The target was the Ricin B lectin domain-containing protein from Marchantiales.

Target sequence: MAAEEHYGHHHLHRHEHRSNLHMTHNNPGGYNPAHPTGELVSVFSEANPNYRLAVKPDGVVLAFKNRHDPQQQWIKVDMRDKFTDQQGCPGFILINKATGMALKHGTELGDPVTAELWRPNYLDNSILWSQSSDVGKGYSTIRLVTNITLNLDADHGDRKHGGIKDGHRLLLHTWTKGENQKWKMEPVEVEPEPSPYDS

Starting minibinder sequence: SLRELERRYSNLSNQYYQASWQVRQEVYQFYAPGEGAYSPEERERFAEEQERKMEKVMRKYKPKFDAIEEKMEELEQ

Modelled complex:
């Protein structure tokens, strides 16, 4: 039987809504401890760092940055103990904070990058990614852990093709050295909550 | 005004987050016992149902986000 693959032991940093004292009990349905755990990040391309990877109602896009919007925040779940790519780089999953959806790839050149509800305790290769070593200026590629020749690509988002705009779509593409294939993950700073104190 | 639109956007994002939370809780509960608790057919039916529920949530909120974003773009001109 498939081993119970334990997603990272790193505690999920999720206190943004739970640390607000007078509002912490507004979550319907109570707590469920099976939340994903990992570093909270924002993801952007060298092509235009003002646009961030997001799950919008339309699907997976690059959207103009908004540091308060959980649609642009991702929990990076470290999978290095279970998966590495062909170059030995550690595997990971990106879980969208707003939706609980995992960033999902296909298997072929040109396939769209989409999102799918993450299934705890169920492993799906289509949500496993790896990050290359530095390909310049601290940027890296993000590619399929199972096929490092296919990279996250902001479709025609390099400057020669008009650049990144709000709603820009993502797909899989082979390495072109374009800035639209070069990515950084930036830690998301948790804002101090303007919570009441009991005094 | 832009401040009012930002407030509406934040409120809408929170509503959307809460709606998706409910779908996500059903997923967590279904998968908590482990892969062997349900047949492959049951797992597939459940997954399809939850994807439809999430798609419905996304379709409900899409025009609401679009409307606010359009007004914000108008103010940037």

All structures and effects on binding described here were predicted by a model, not measured in a laboratory.

## Mutant 1

The starting design served as the first baseline, and its substitutions were Tyr17 to Phe and Ala32 to Tyr. Tyr17 had rested against target Lys97 and Ala98, while Ala32 had grazed target Asn121. With both introduced, the predicted verdict for binding was impairment. The model could not place the binder reliably, so the effects of the lost hydroxyl and the added ring remained unclear.

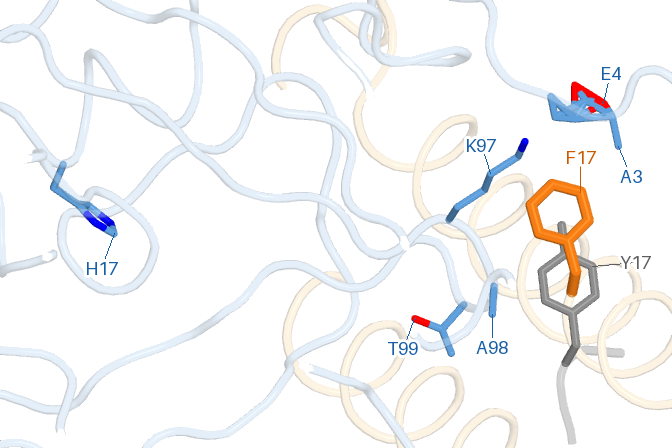
Binder Tyr17 to Phe near target Lys97, Ala98 and Thr99, with the old side chain gray, the new one orange and target residues blue. Dashes in these pictures mark polar contacts in a single prediction; the description keeps to bonds found in a majority of the models.

## Mutant 2

Binder Glu35 was changed to Phe and Met54 to Gln. Glu35, in a loop, had brushed target Tyr122, and Met54 had packed against target Thr99, Met101 and Leu117. According to the model, the pair likely diminished binding. No dependable pose emerged. A polar amide may have suited that largely nonpolar patch poorly, though it was not tested alone.

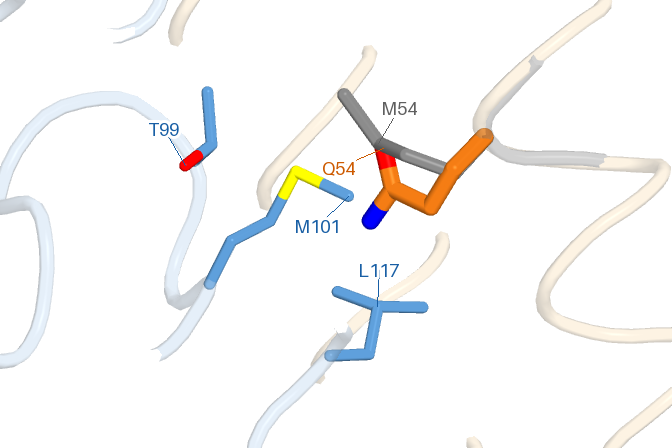
Binder Met54 to Gln, overlaid on the baseline pose, with target Thr99, Met101 and Leu117.

## Mutant 3

The binder received Tyr9 to Met and Lys62 to Arg. Tyr9 had hydrogen-bonded to target Asp69; Lys62 had lain against target Pro57 and formed a salt bridge with Asp58. With these substitutions, predicted affinity fell. The binder's position became uncertain, perhaps because methionine could not replace the tyrosine's hydrogen bond.

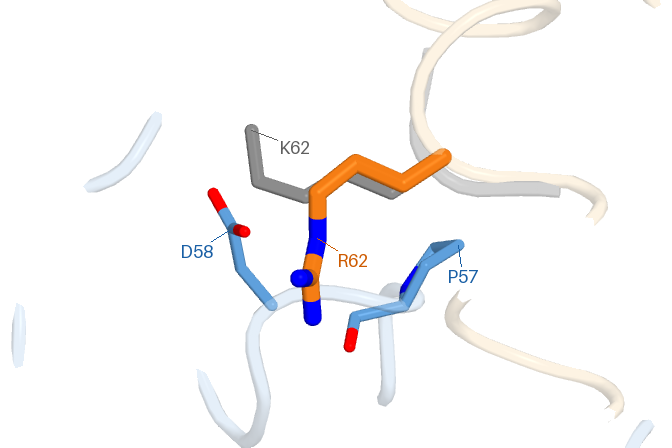
Binder Lys62 to Arg, overlaid on the baseline pose, with target Pro57 and Asp58.

## Mutant 4

This mutant combined Arg24 to Lys with Met58 to Phe. Arg24, on the first helix, had contacted target Thr99 and Gly100, and Met58, on the second, target Pro57 and Met101. The computed verdict was weaker binding. There was no trustworthy complex to inspect, but losing the guanidinium group or replacing a flexible chain with a rigid ring could have disturbed the fit.

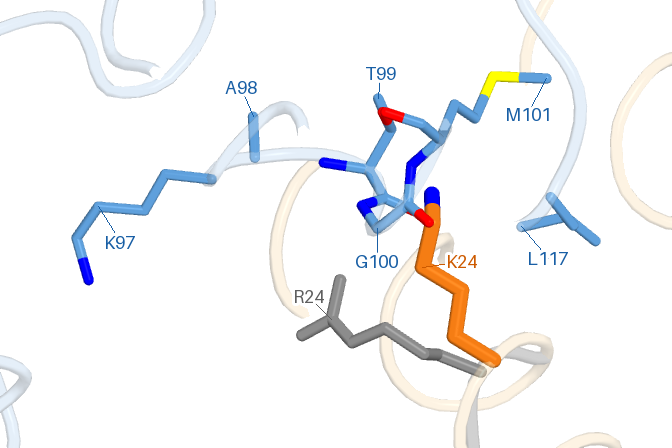
Binder Arg24 to Lys, overlaid on the baseline pose, with target Thr99, Gly100 and Met101.

## Mutant 5

Arg24 to Lys was next paired with Met58 to Glu, again altering the binder's contacts with target Thr99 and Gly100 and with Pro57 and Met101. The model indicated that binding likely weakened. It settled on no convincing arrangement. Burying a carboxylate against proline and methionine would plausibly be costly, although Lys24 was also a suspect.

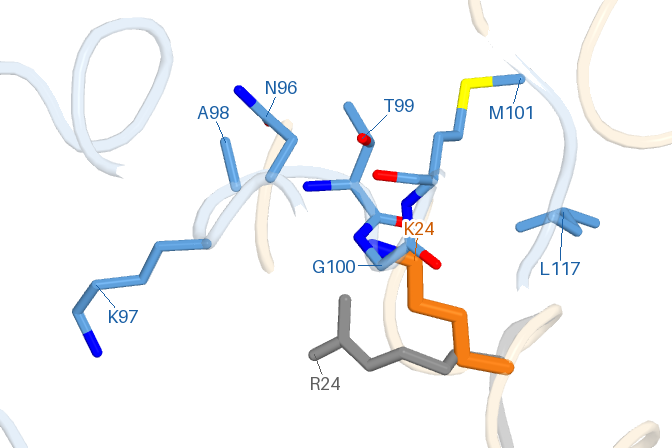
Binder Arg24 to Lys, overlaid on the baseline pose, with target Asn96 through Met101 and Leu117.

## Mutant 6

Arg24 to Lys came with Gly36 to Gln. Binder Arg24 had met target Thr99 and Gly100, whereas Gly36, in the loop, had no steady partner. Predicted affinity dropped, and the pose was again unresolved. The three mutants sharing Lys24 suggested that arginine mattered here, but none isolated it.

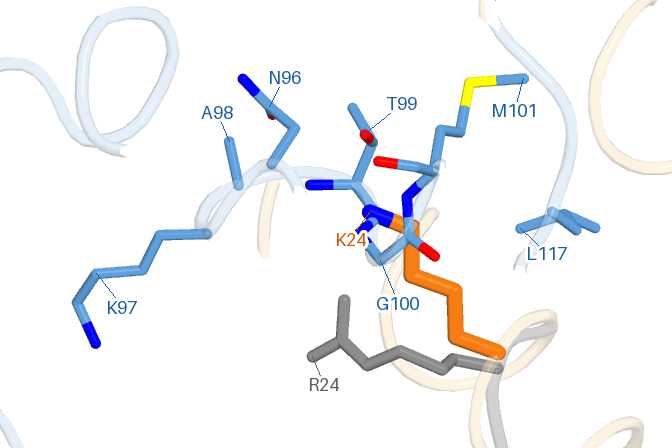
Binder Arg24 to Lys, overlaid on the baseline pose, with target Ala98, Thr99 and Gly100.

## Mutant 7

The substitutions were Tyr16 to Phe and Ala47 to Met. Tyr16 had leaned on target Gln71 and Thr99, and Ala47 had scarcely reached target Arg119. With both introduced, the predicted verdict was a large improvement.

In a shifted pose, Phe16 kept the tyrosine's partners and added target Ala98, while Met47 lay against target Leu117 and Arg119. Broader nonpolar packing on both helices probably helped, though the credit could not be divided. This mutant became the baseline.

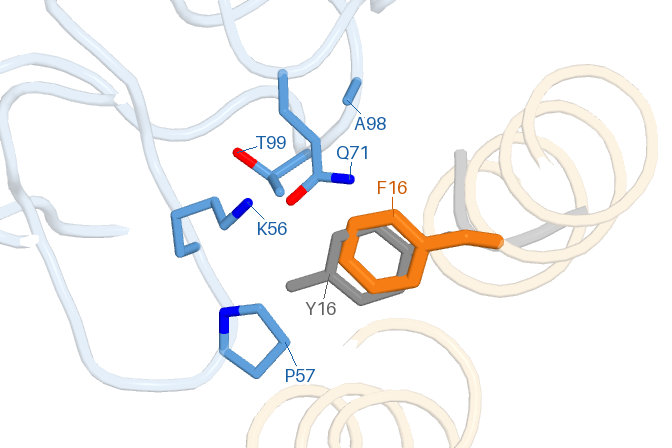
Binder Tyr16 to Phe among target Pro57, Gln71, Ala98 and Thr99.

## Mutant 8

Binder Val27 and Met54 were each changed to Tyr. They had packed against target Arg119 and Met101, respectively. From what the model said, the pair likely diminished binding greatly. No reliable placement was found; two bulky rings may have been more than the interface could accommodate.

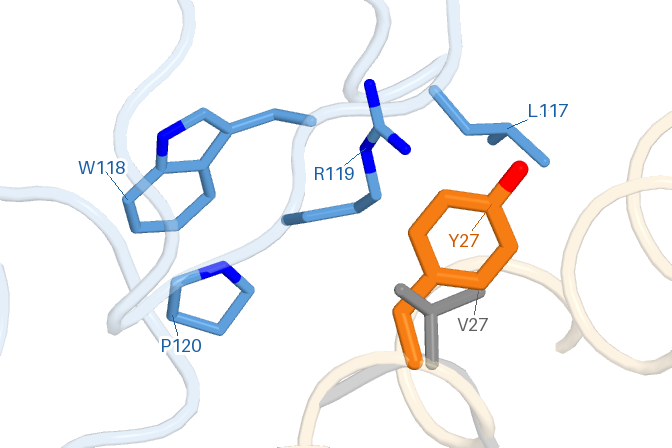
Binder Val27 to Tyr, overlaid on the baseline pose, with target Leu117 through Pro120.

## Mutant 9

Val27 to Thr was combined with Gln50 to Asn. Val27 had sat against target Arg119, and Gln50 had skimmed target Leu117. The binder's modelled affinity fell. Thr27 only grazed target Leu117, Trp118 and Arg119, Asn50 stayed marginal, and binder Glu51 lost its packing against Leu117. Since threonine resembles valine in shape, its polarity may have loosened this patch.

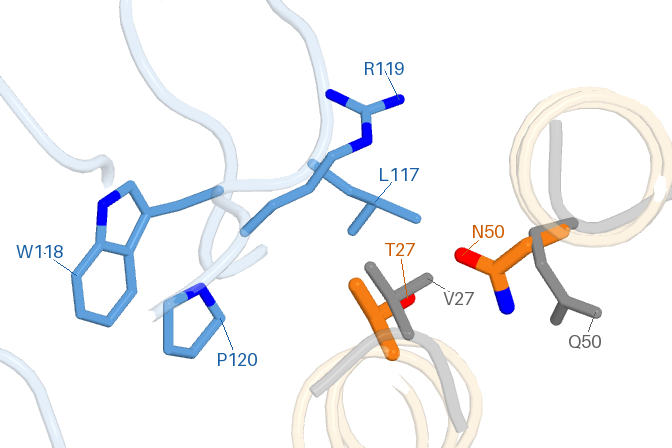
Binder Val27 to Thr and Gln50 to Asn beside target Leu117 through Pro120.

## Mutant 10

The binder took Val23 to Asp and Tyr28 to Val. Val23 had lightly touched target Leu117, and Tyr28 had rested on target Ala34 and Pro120. The predicted verdict was severe impairment. The complex was too uncertain to read, but a charge beside leucine and the loss of an aromatic surface were both plausible causes.

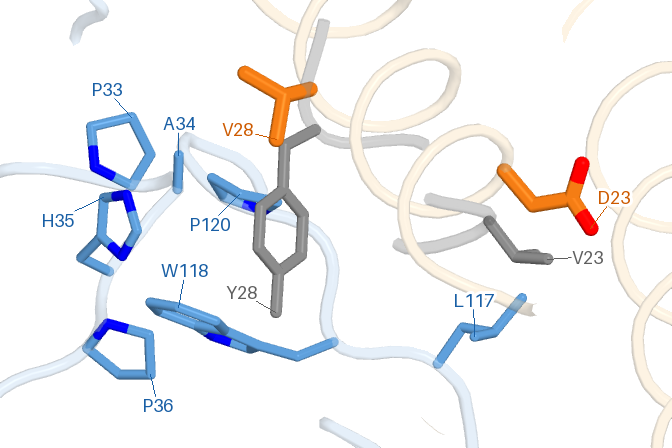
Binder Tyr28 to Val and Val23 to Asp with target Ala34, Leu117 and Pro120.

## Mutant 11

This mutant carried Glu51 to Arg and Phe65 to Tyr. Glu51 had packed against target Leu117 and hydrogen-bonded to its backbone; Phe65 had just reached target Gln71. According to the model, the pair likely enhanced binding greatly.

Arg51 kept both Leu117 interactions and added packing and a salt bridge with target Glu116, while Tyr65 met target Pro57. As the pose moved, binder Trp21 reached target Pro196, binder Arg24 bonded to the backbone of target Ala98, and binder Tyr28 traded target Ala34 for Asn32. Offering Glu116 an opposite charge probably contributed, though Tyr65 could have too. Both substitutions entered the baseline.

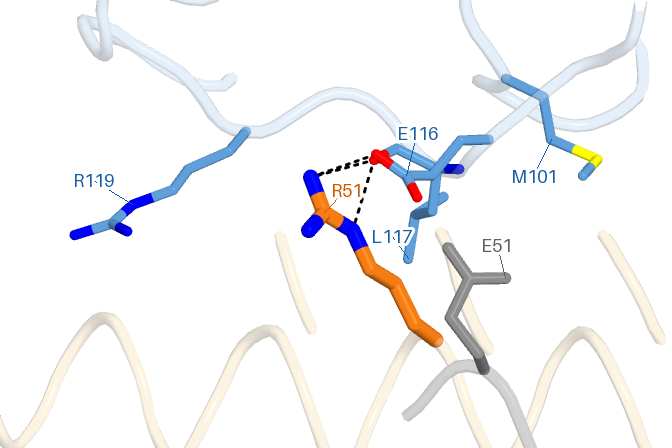
Binder Glu51 to Arg with target Met101, Glu116, Leu117 and Arg119.

## Mutant 12

Binder Pro40 was changed to Lys and Glu69 to Phe. Pro40 had brushed target Arg119, and Glu69 had formed a salt bridge with target Lys56 while lying near the like-charged Asp166. Predicted affinity declined. Lys40 found no steady partner, and Phe69 only skimmed target Asp58, Asp166 and Gly167. The binder shifted, its Phe16 and Ser20 losing their packing against target Thr99. The salt bridge may have been worth more than the relief from repulsion.

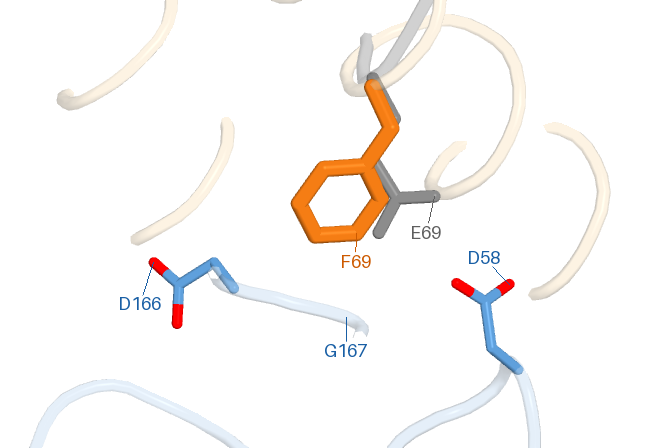
Binder Glu69 to Phe, with the old binder overlaid on the new pose, near target Asp58, Asp166 and Gly167.

## Mutant 13

Arg24 to Asp accompanied Lys62 to Arg. Arg24 had engaged the target's Ala98 backbone, Thr99 and Gly100 and paired with its Glu193; Lys62 had contacted target Pro57 and Asp58. The computed verdict was impairment.

Asp24 retained only Gly100, and binder Tyr31 lost target Pro33 and Ala34. Arg62 kept the lysine's contacts and added a hydrogen bond to the Pro57 backbone, so the short, acidic Asp24 seemed the likelier cause.

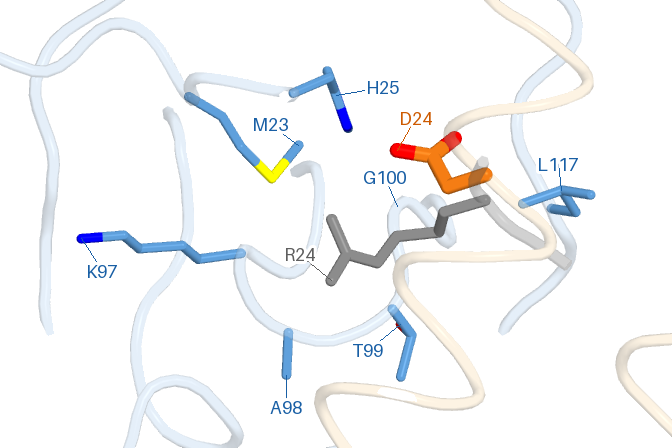
Binder Arg24 to Asp beside target Ala98, Thr99 and Gly100.

## Mutant 14

The substitutions were Gln29 to Ala and Glu44 to Asp. Gln29 had made no lasting contact, and Glu44 had grazed target Arg119. The model suggested that they likely had little effect on binding. Ala29 remained unengaged, while Asp44 formed a salt bridge with Arg119 in a shifted pose. The contacts did not explain why this brought no gain, and the baseline was kept.

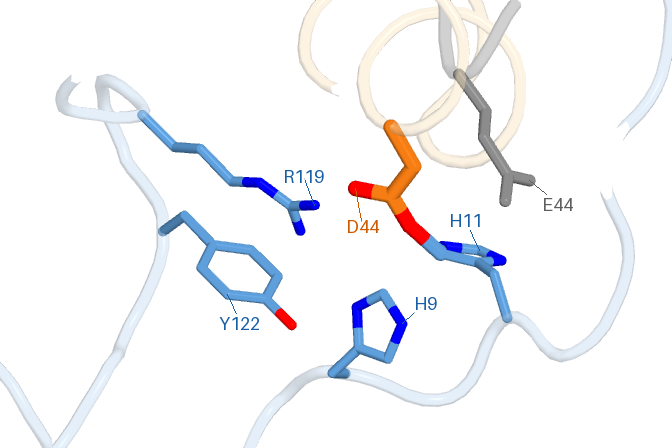
Binder Glu44 to Asp near target Arg119 and Tyr122.

## Mutant 15

Ser13 to Lys was paired with Lys62 to Arg. Ser13 had hardly touched target Gln71, and Lys62 had packed against target Pro57 and Asp58, forming a salt bridge with the latter. With these substitutions, predicted affinity rose.

Lys13 formed a salt bridge with target Asp69, and Arg62 added the Pro57 backbone hydrogen bond to the existing contacts. The pose adjusted: binder Val27 and Met58 gained target Pro120 and Met101, respectively, while binder Met54 left target Thr99. Either new polar link could have helped. This mutant became the baseline.

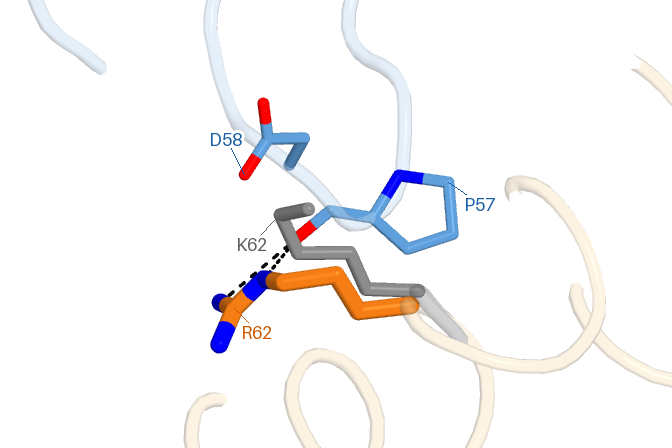
Binder Lys62 to Arg, with the old binder overlaid on the new pose, beside target Pro57 and Asp58.

## Mutant 16

The binder received Ser20 to Ala and Pro40 to Gln. Ser20 had made glancing contact with target Ala98 and Thr99, as had Pro40 with target Arg119. The predicted verdict was poorer binding. Ala20 packed against Thr99 and Gln40 stayed peripheral, but the pose moved, and binder Tyr17 and Trp21 both lost target Pro196. That loss may have outweighed the local gain.

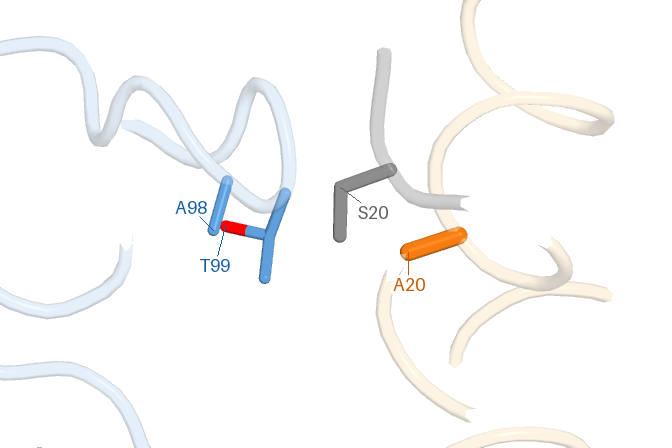
Binder Ser20 to Ala beside target Ala98 and Thr99.

## Mutant 17

Arg51 to Glu and Arg62 to Lys restored two starting residues. Arg51 had engaged target Glu116 and Leu117, and Arg62 target Pro57 and Asp58. From what the model said, the reversions likely diminished binding.

Glu51 kept Leu117 but faced Glu116 with a like charge, and Lys62 kept its salt bridge but lacked the backbone hydrogen bond. Packing against target Pro196 also disappeared as the pose shifted. This supported a role for the arginines without separating them.

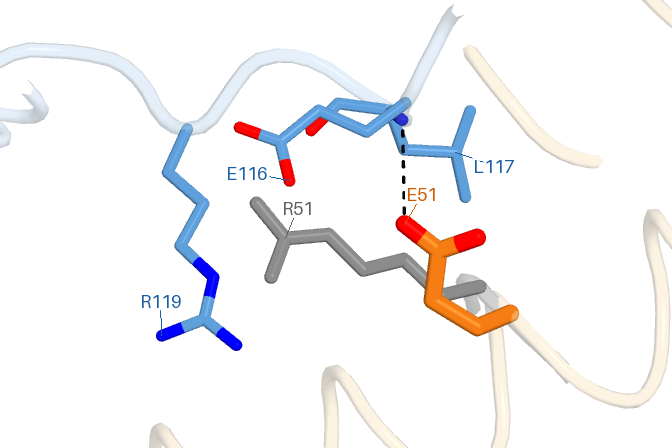
Binder Arg51 to Glu with target Glu116, Leu117 and Arg119.

## Mutant 18

Binder Tyr17 was changed to Val and Glu49 to Arg. Tyr17 had spanned target Pro70, Ala98 and Pro196, while Glu49 had no regular partner. Predicted affinity stayed about where it was. Val17 kept only Pro70, and Arg49 remained unengaged. In the shifted pose, binder Arg24 gained a hydrogen bond to the backbone of target Lys97, which may have offset the lost packing. Neither substitution was carried forward.

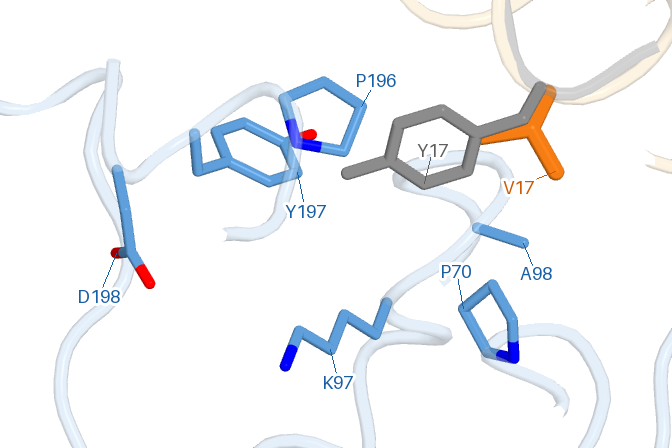
Binder Tyr17 to Val among target Pro70, Lys97, Ala98 and Pro196.

## Final design

The best design was mutant 15, predicted to bind far better than the start. It carried Ser13 to Lys, Tyr16 to Phe, Ala47 to Met, Glu51 to Arg, Lys62 to Arg and Phe65 to Tyr.

Final sequence: SLRELERRYSNLKNQFYQASWQVRQEVYQFYAPGEGAYSPEERERFMEEQRRKMEKVMRKYRPKYDAIEEKMEELEQ

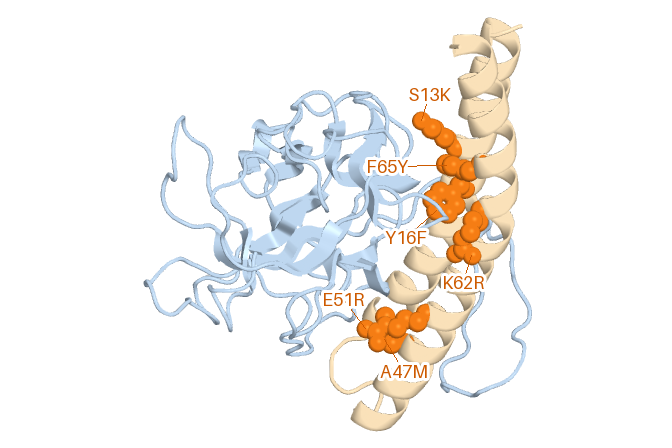
The final complex, with the target pale blue, the binder pale orange and side chains that differ from the start as orange spheres.

## What the predictions favored

Because substitutions came in pairs, preferences at single positions remained inferences. The predictions favored binder charges that complemented the target's: Lys13 for Asp69, Arg51 for Glu116, Arg62 for Asp58 and Glu69 for Lys56. Arginines at binder positions 24, 51 and 62 also hydrogen-bonded to the target backbone at Ala98, Leu117 and Pro57.

Alongside these links, the predictions favored nonpolar packing. Flexible methionines at binder positions 47, 54 and 58 covered target Leu117, Met101 and Pro57, and a small valine at 27 fitted against target Pro120. Aromatic rings suited binder positions 16 and 65, by target Pro57 and Gln71, and positions 28 and 31, by the target's Asn32 to Ala34 loop. Binder positions 17, 29, 44 and 49 tolerated the changes in mutants 14 and 18.

The predictions argued against replacing binder Arg24, shrinking Tyr28, giving up the Glu69 salt bridge, putting an acid at 23 or 51, or placing polar or bulky aromatic side chains at 27, 54 or 58.